# Changes to a minibinder designed against a Roadblock/LC7 domain protein

The target is a Roadblock/LC7 domain protein from *Teredinibacter turnerae*.

Target sequence: MKKIASDLIPIVEEHCKQLLQETSGVFTVVLATADGFDIASASIRGTDPAKIAAMSSSMMSICAAAADETHLGSTNGMTITSDKGLLYSTYIEINGLNYILCVIADSSVIQAQVIYRCNDLSKRLKFL

Starting binder sequence: SKWRRRLALNRRKRGRLQQLIAEEPDPDGPDGRILKANLVAVKALIELTKRKVVASDAARARN

Backbone model:
Amino acid sequence: MKKIASDLIPIVEEHCKQLLQETSGVFTVVLATADGFDIASASIRGTDPAKIAAMSSSMMSICAAAADETHLGSTNGMTITSDKGLLYSTYIEINGLNYILCVIADSSVIQAQVIYRCNDLSKRLKFL
Amino acid sequence: SKWRRRLALNRRKRGRLQQLIAEEPDPDGPDGRILKANLVAVKALIELTKRKVVASDAARARN
């Protein structure tokens, strides 16, 4: 896994903050390497982005194994839906390398809007 | 092979989880137990992925 250049991290963090600010109900955004290192985040709750990054990475591996066994092909993401909100985690590609974007939101969020905003962020970061 | 790349990735995930558990101030608390549960899952995925590598190598050797 390759690190995003250190002088570009503030740009990535600004994008995480914008996603948080522009998507009603979202309270945490974490961008991580596929092996579970947090590289950028924004949050309005006391969350530990390193733990979120590591847990999202392991859960995505479990989802990939499940997809293999059920013949669903490549795994693009997962959603946890709960009575108090949702967690949406998806792969995004930055300079040809896969990263994990994890978005956590309360029950007021519209899931389709979260997916749209994550895809939009992915497009903005694709050739960073 | 895709299985070798996935095995390497899962081993790095194991290492990251081990690092976070070692740094956890209360490893027997809720956060520590969750990290340890994730580590158990990743270790199991490593063993599964090793079997996929062996199966893939055996199939190539027969061709």

Every structure and binding outcome here is a computed prediction, not a measurement.

## p.Arg16His + p.Lys52Arg

Relative to the starting design, which is the initial incumbent, p.Arg16His + p.Lys52Arg is predicted to disfavor complex formation. In the binder's first helix, Arg16 hydrogen-bonds to the backbone of target Gly36, rests against Phe37 and forms a salt bridge with Asp38. Binder Lys52, in the second helix, pairs with target Glu69. The candidate cannot be placed reliably on the target. A shorter, mostly neutral histidine seems a poor substitute for arginine, but the effects of the two changes cannot be separated.

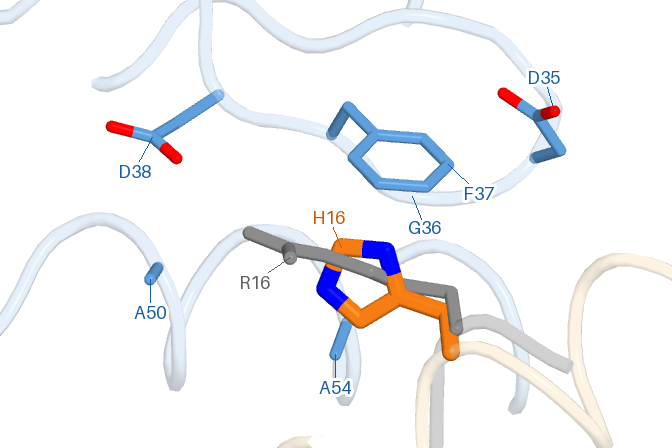
The p.Arg16His site, with the old side chain in gray, the new one in orange and target residues, including Gly36, Phe37 and Asp38, in blue. Here and below, any dashes link polar atoms that lie close in one sampled model; some don't hold up in repeat predictions, and the text doesn't count them.

## p.Arg12Asp

Given p.Arg12Asp, predicted binding drops. Binder Arg12, in the first helix, lies against target Asp35 and forms a salt bridge with it. No dependable bound structure emerges for the candidate, but aspartate would plausibly turn this attraction into a repulsion between like charges.

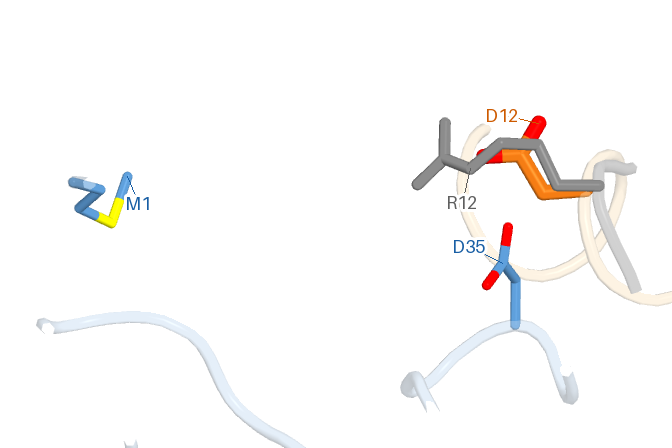
The p.Arg12Asp site with target Met1 and Asp35.

## p.Lys13Asp

The p.Lys13Asp variant is predicted to bind far worse. Binder Lys13 extends from the first helix against target Asp35 and Ser57, hydrogen-bonding to the Ser57 backbone and to Ser61. The position of the aspartate is uncertain. It probably offers too little nonpolar surface while bringing a negative charge toward target Asp35.

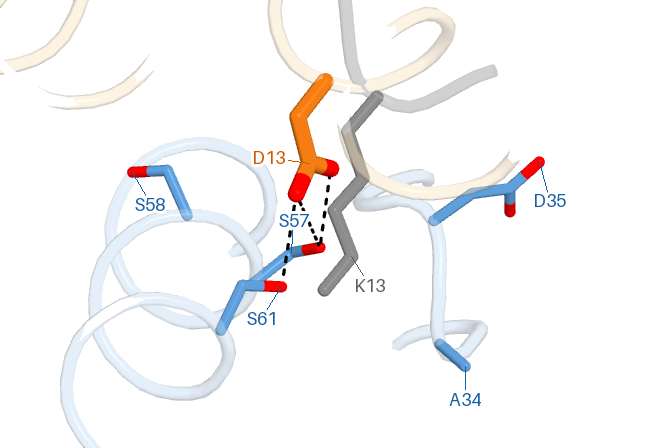
The p.Lys13Asp site with target Asp35, Ser57 and Ser61.

## p.Asn38Ala

Given p.Asn38Ala, the model expects diminished binding. Asn38, in the binder's second helix, contacts target Met55 and Ser58 and hydrogen-bonds to the latter. The new complex is poorly defined, but a lone methyl group would presumably give up both the bond and much of the packing, with nothing to compensate.

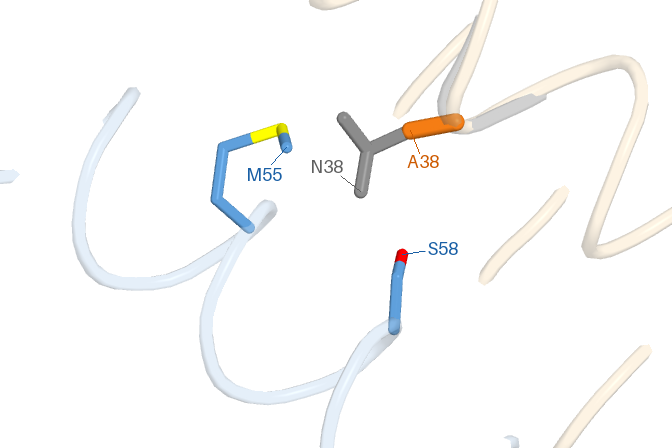
The p.Asn38Ala site with target Met55 and Ser58.

## p.Arg16Lys

Compared with the incumbent, p.Arg16Lys seems to disfavor association in the model. Lysine keeps the charge that suits target Asp38, although its contacts cannot be established. Charge alone therefore appears insufficient. Arginine's flat guanidinium group may be better able to engage target Gly36, Phe37 and Asp38 together.

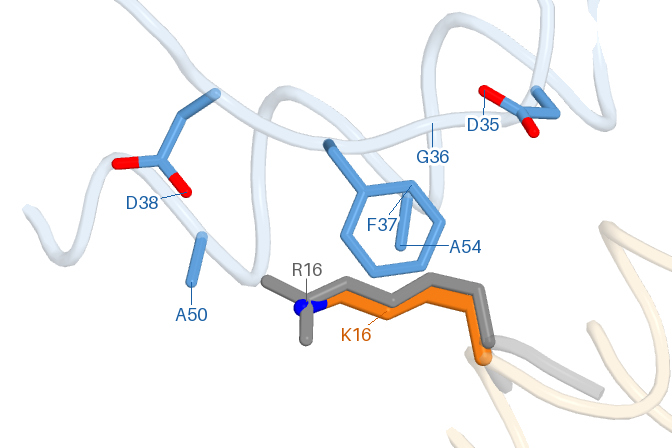
The p.Arg16Lys site with target Gly36, Phe37 and Asp38.

## p.Leu45Arg

With p.Leu45Arg, computed binding falls sharply. Leu45, in the binder's second helix, sits against Ser61 and Ile62 on a target helix. The candidate has no trustworthy bound arrangement. A likely difficulty is that a long, charged side chain must shed water to occupy a site beside nonpolar target Ile62.

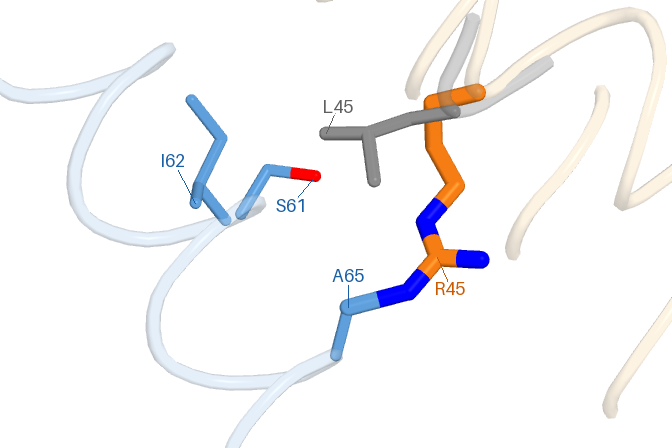
The p.Leu45Arg site with target Ser61, Ile62 and Ala65.

## p.Asn10Ser + p.Lys13Phe

The p.Asn10Ser + p.Lys13Phe variant is expected to bind much worse. Both original residues hydrogen-bond to target Ser61 from the binder's first helix, and neither replacement can be located with confidence. Serine may be too short to keep its bond, and the rigid phenylalanine ring may not fit beside target Asp35 and Ser57. Either change, or both, could be responsible.

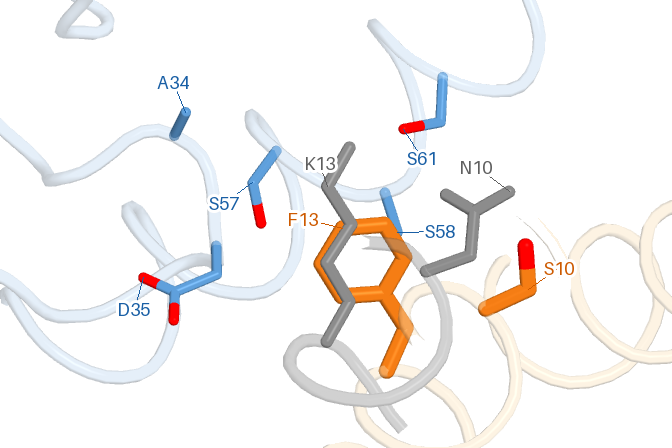
The p.Asn10Ser + p.Lys13Phe sites with target Asp35, Ser57 and Ser61.

## p.Arg12Tyr

For p.Arg12Tyr, the model anticipates greatly diminished binding. Tyrosine cannot reproduce the salt bridge to target Asp35, and the bound geometry is unresolved. Because this neutral residue incurs a larger penalty than aspartate does, ring bulk or shape may matter as well as charge.

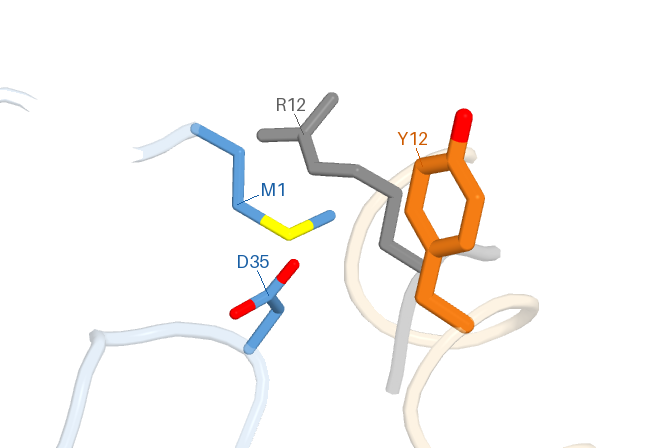
The p.Arg12Tyr site with target Met1 and Asp35.

## p.Glu24Gly

Relative to the incumbent, p.Glu24Gly is predicted to make complex formation less favorable. Glu24 lies in the loop between the binder's helices and forms a salt bridge with target Lys51. Glycine removes the charge and may also loosen the loop, though there is no reliable structure to distinguish these effects.

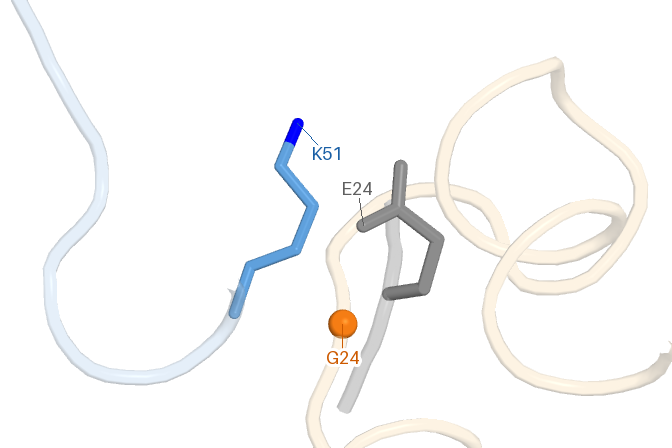
The p.Glu24Gly site with target Lys51.

## p.Leu9Lys + p.Asp31Lys

Given p.Leu9Lys + p.Asp31Lys, modelled binding drops steeply. Binder Leu9, in the first helix, covers Ala34 and Asp35 in a target loop. Binder Asp31, in the second helix, leans on target Lys51 and pairs with its charge. Lost nonpolar packing and repulsion between lysines are both plausible causes, but the changes come together and the candidate's placement is uncertain. The starting design remains the incumbent.

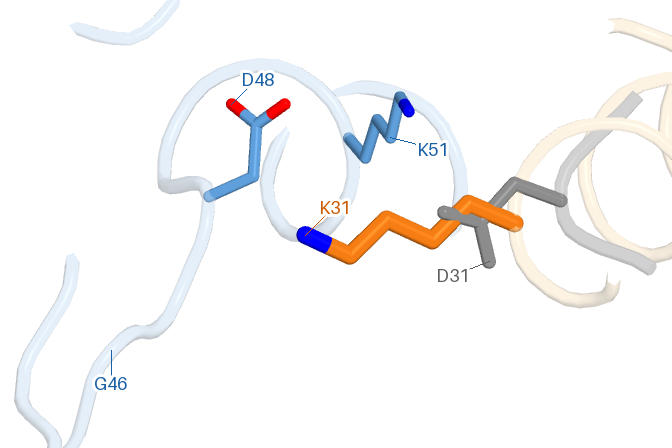
The p.Asp31Lys site with target Gly46, Asp48 and Lys51.

## p.Lys13Ile

The p.Lys13Ile variant is predicted to bind far better. Isoleucine gives up the hydrogen bonds to target Ser57 and Ser61, keeps the packing against Asp35 and Ser57, and adds contact with Ser58. Nearby, binder Arg16 now also packs against target Gly36.

The lysine's hydrogen bonds may not repay the cost of partly burying its charge. A compact, branched, nonpolar side chain would fill the site without that cost, a reading consistent with the poor results for aspartate and for the candidate carrying bulky phenylalanine. This candidate becomes the incumbent, and Ile13 is carried forward.

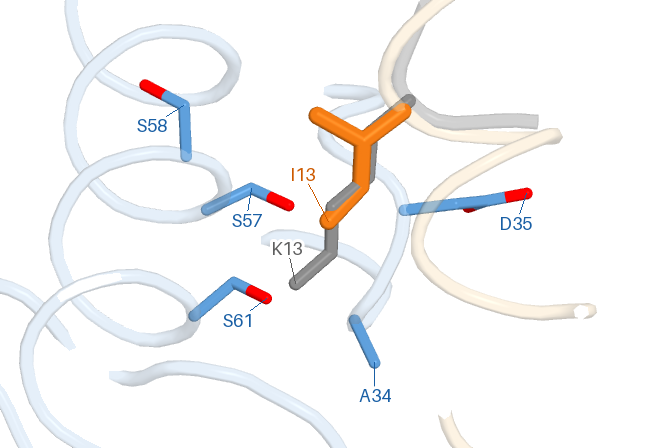
The p.Lys13Ile site with target Asp35, Ser57, Ser58 and Ser61.

## p.Leu17Asn

Given p.Leu17Asn, the model expects much weaker binding than for the new incumbent. Leu17, in the binder's first helix, only grazes target Ala54 and Ser58, and asparagine keeps just a faint contact with Ala54. So small a difference does not explain the loss. Asparagine's low helix propensity may contribute.

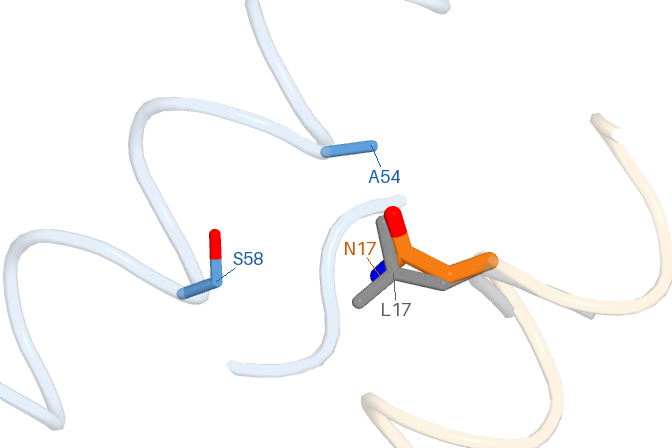
The p.Leu17Asn site with target Ala54 and Ser58.

## p.Trp3Ile + p.Arg16Met

Against the incumbent, p.Trp3Ile + p.Arg16Met is predicted to disfavor complex formation strongly. Trp3, near the start of the binder's first helix, rests on target Asp68, and isoleucine offers less surface. Methionine can supply neither the salt bridge from binder Arg16 to target Asp38 nor its hydrogen bond to target Gly36. The result agrees with the other Arg16 replacements, but the new contacts are undetermined and the Trp3 change may share the cost.

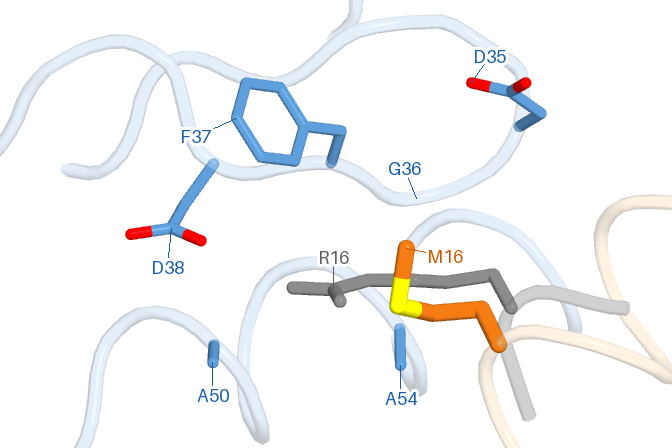
The p.Arg16Met site with target Gly36, Phe37 and Asp38.

## p.Leu17His + p.Asn38Leu

With p.Leu17His + p.Asn38Leu, predicted binding rises. Where binder Leu17 makes only glancing contact, His17 packs against target Ala54 and hydrogen-bonds to its backbone and to target Ser58. Binder Leu38 loses the asparagine's hydrogen bond and packing with target Ser58 and settles against target Met55.

The two positions appear to exchange roles: histidine takes over the serine hydroxyl, while leucine offers a nonpolar partner to methionine. This could explain why Asn38 is dispensable here although its replacement by alanine is costly. Neither change is tested alone, so the gain belongs to the pair. Both join Ile13 in the new incumbent.

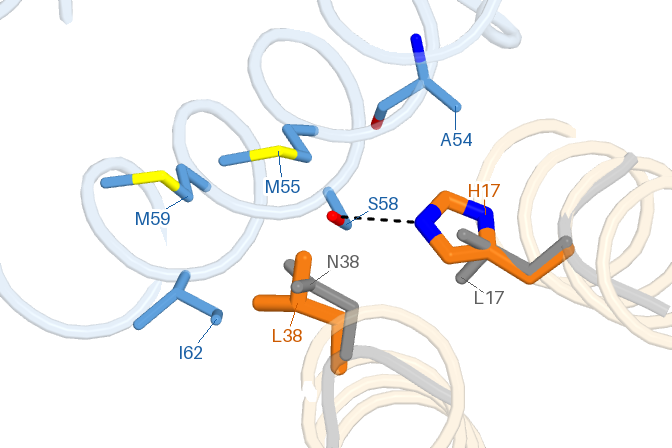
The p.Leu17His + p.Asn38Leu sites with target Ala54, Met55 and Ser58.

## p.Leu45Tyr

The p.Leu45Tyr variant is computed to bind far worse. Tyrosine still touches target Ser61 but trades leucine's contact with target Ile62 for one with Ala65. Taken with the arginine result, this suggests that the site prefers a medium-sized aliphatic side chain that fits against Ile62. The binder keeps Leu45.

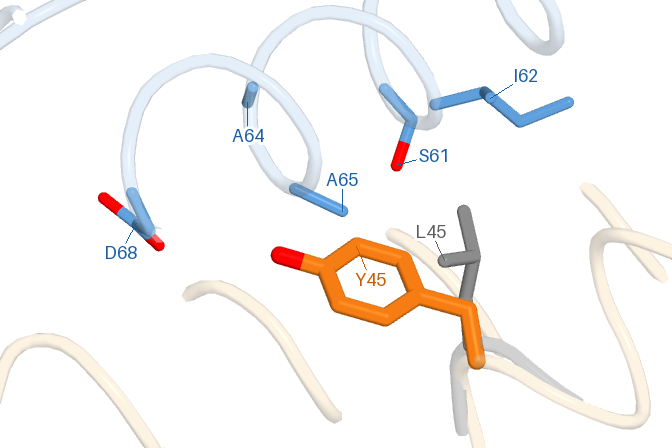
The p.Leu45Tyr site with target Ser61, Ile62 and Ala65.

## p.Lys2Leu + p.Arg12Lys

Given p.Lys2Leu + p.Arg12Lys, the model expects reduced binding. Binder Lys2, at the start of the first helix, merely brushes target Asp68, and leucine makes no persistent contact. Binder Lys12 still lies against target Asp35 but lacks arginine's salt bridge, despite having the same charge. That loss is a plausible cause, although it is not isolated. The incumbent stands.

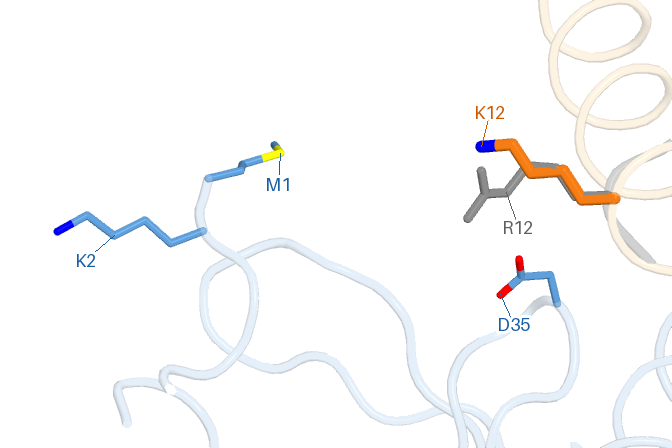
The p.Arg12Lys site with target Met1, Lys2 and Asp35.

## p.Lys13Ile + p.Leu17His + p.Asn38Leu

The best design overall carries p.Lys13Ile + p.Leu17His + p.Asn38Leu. It is predicted to bind far better than the starting design, and its interface is modelled with confidence.

Final binder sequence: SKWRRRLALNRRIRGRHQQLIAEEPDPDGPDGRILKALLVAVKALIELTKRKVVASDAARARN

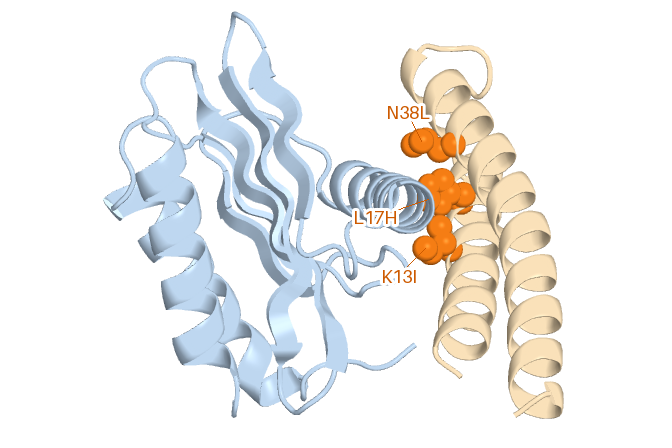
The whole final complex, with the target in pale blue, the binder in pale orange and the side chains that differ from the start as orange spheres.

## What the predictions favor

Along the target helix from Ala54 to Ile62, the predictions favor moderately sized nonpolar side chains with a well-placed polar partner for Ser58. Binder Ile13, the only change shown to help on its own, sits against target Asp35 and Ser58, and binder Leu45 covers target Ser61 and Ile62. Binder His17 and Leu38 are favored as a pair, the former hydrogen-bonding to target Ala54 and Ser58 and the latter meeting target Met55.

Around this center, the predictions favor complementary charges. The target's acidic loop calls for arginine at binder positions 12 and 16, facing Asp35 and Asp38 respectively. Target Lys51 is matched by binder Glu24 and Asp31, although the evidence for Asp31 comes from a double change. Binder Trp3, Leu9, Asn10 and Lys52 likewise make contacts but are changed only in combination, while the contacts of binder Arg6, Ala41 and Val42 are untested.

In the binder, the predictions argue against charged residues, and possibly bulky rings, at position 13, and against arginine or tyrosine at 45, asparagine at 17, alanine at 38 and glycine at 24. They also discourage reversing the charge of a salt-bridge partner or assuming that lysine can stand in for arginine opposite the acidic loop.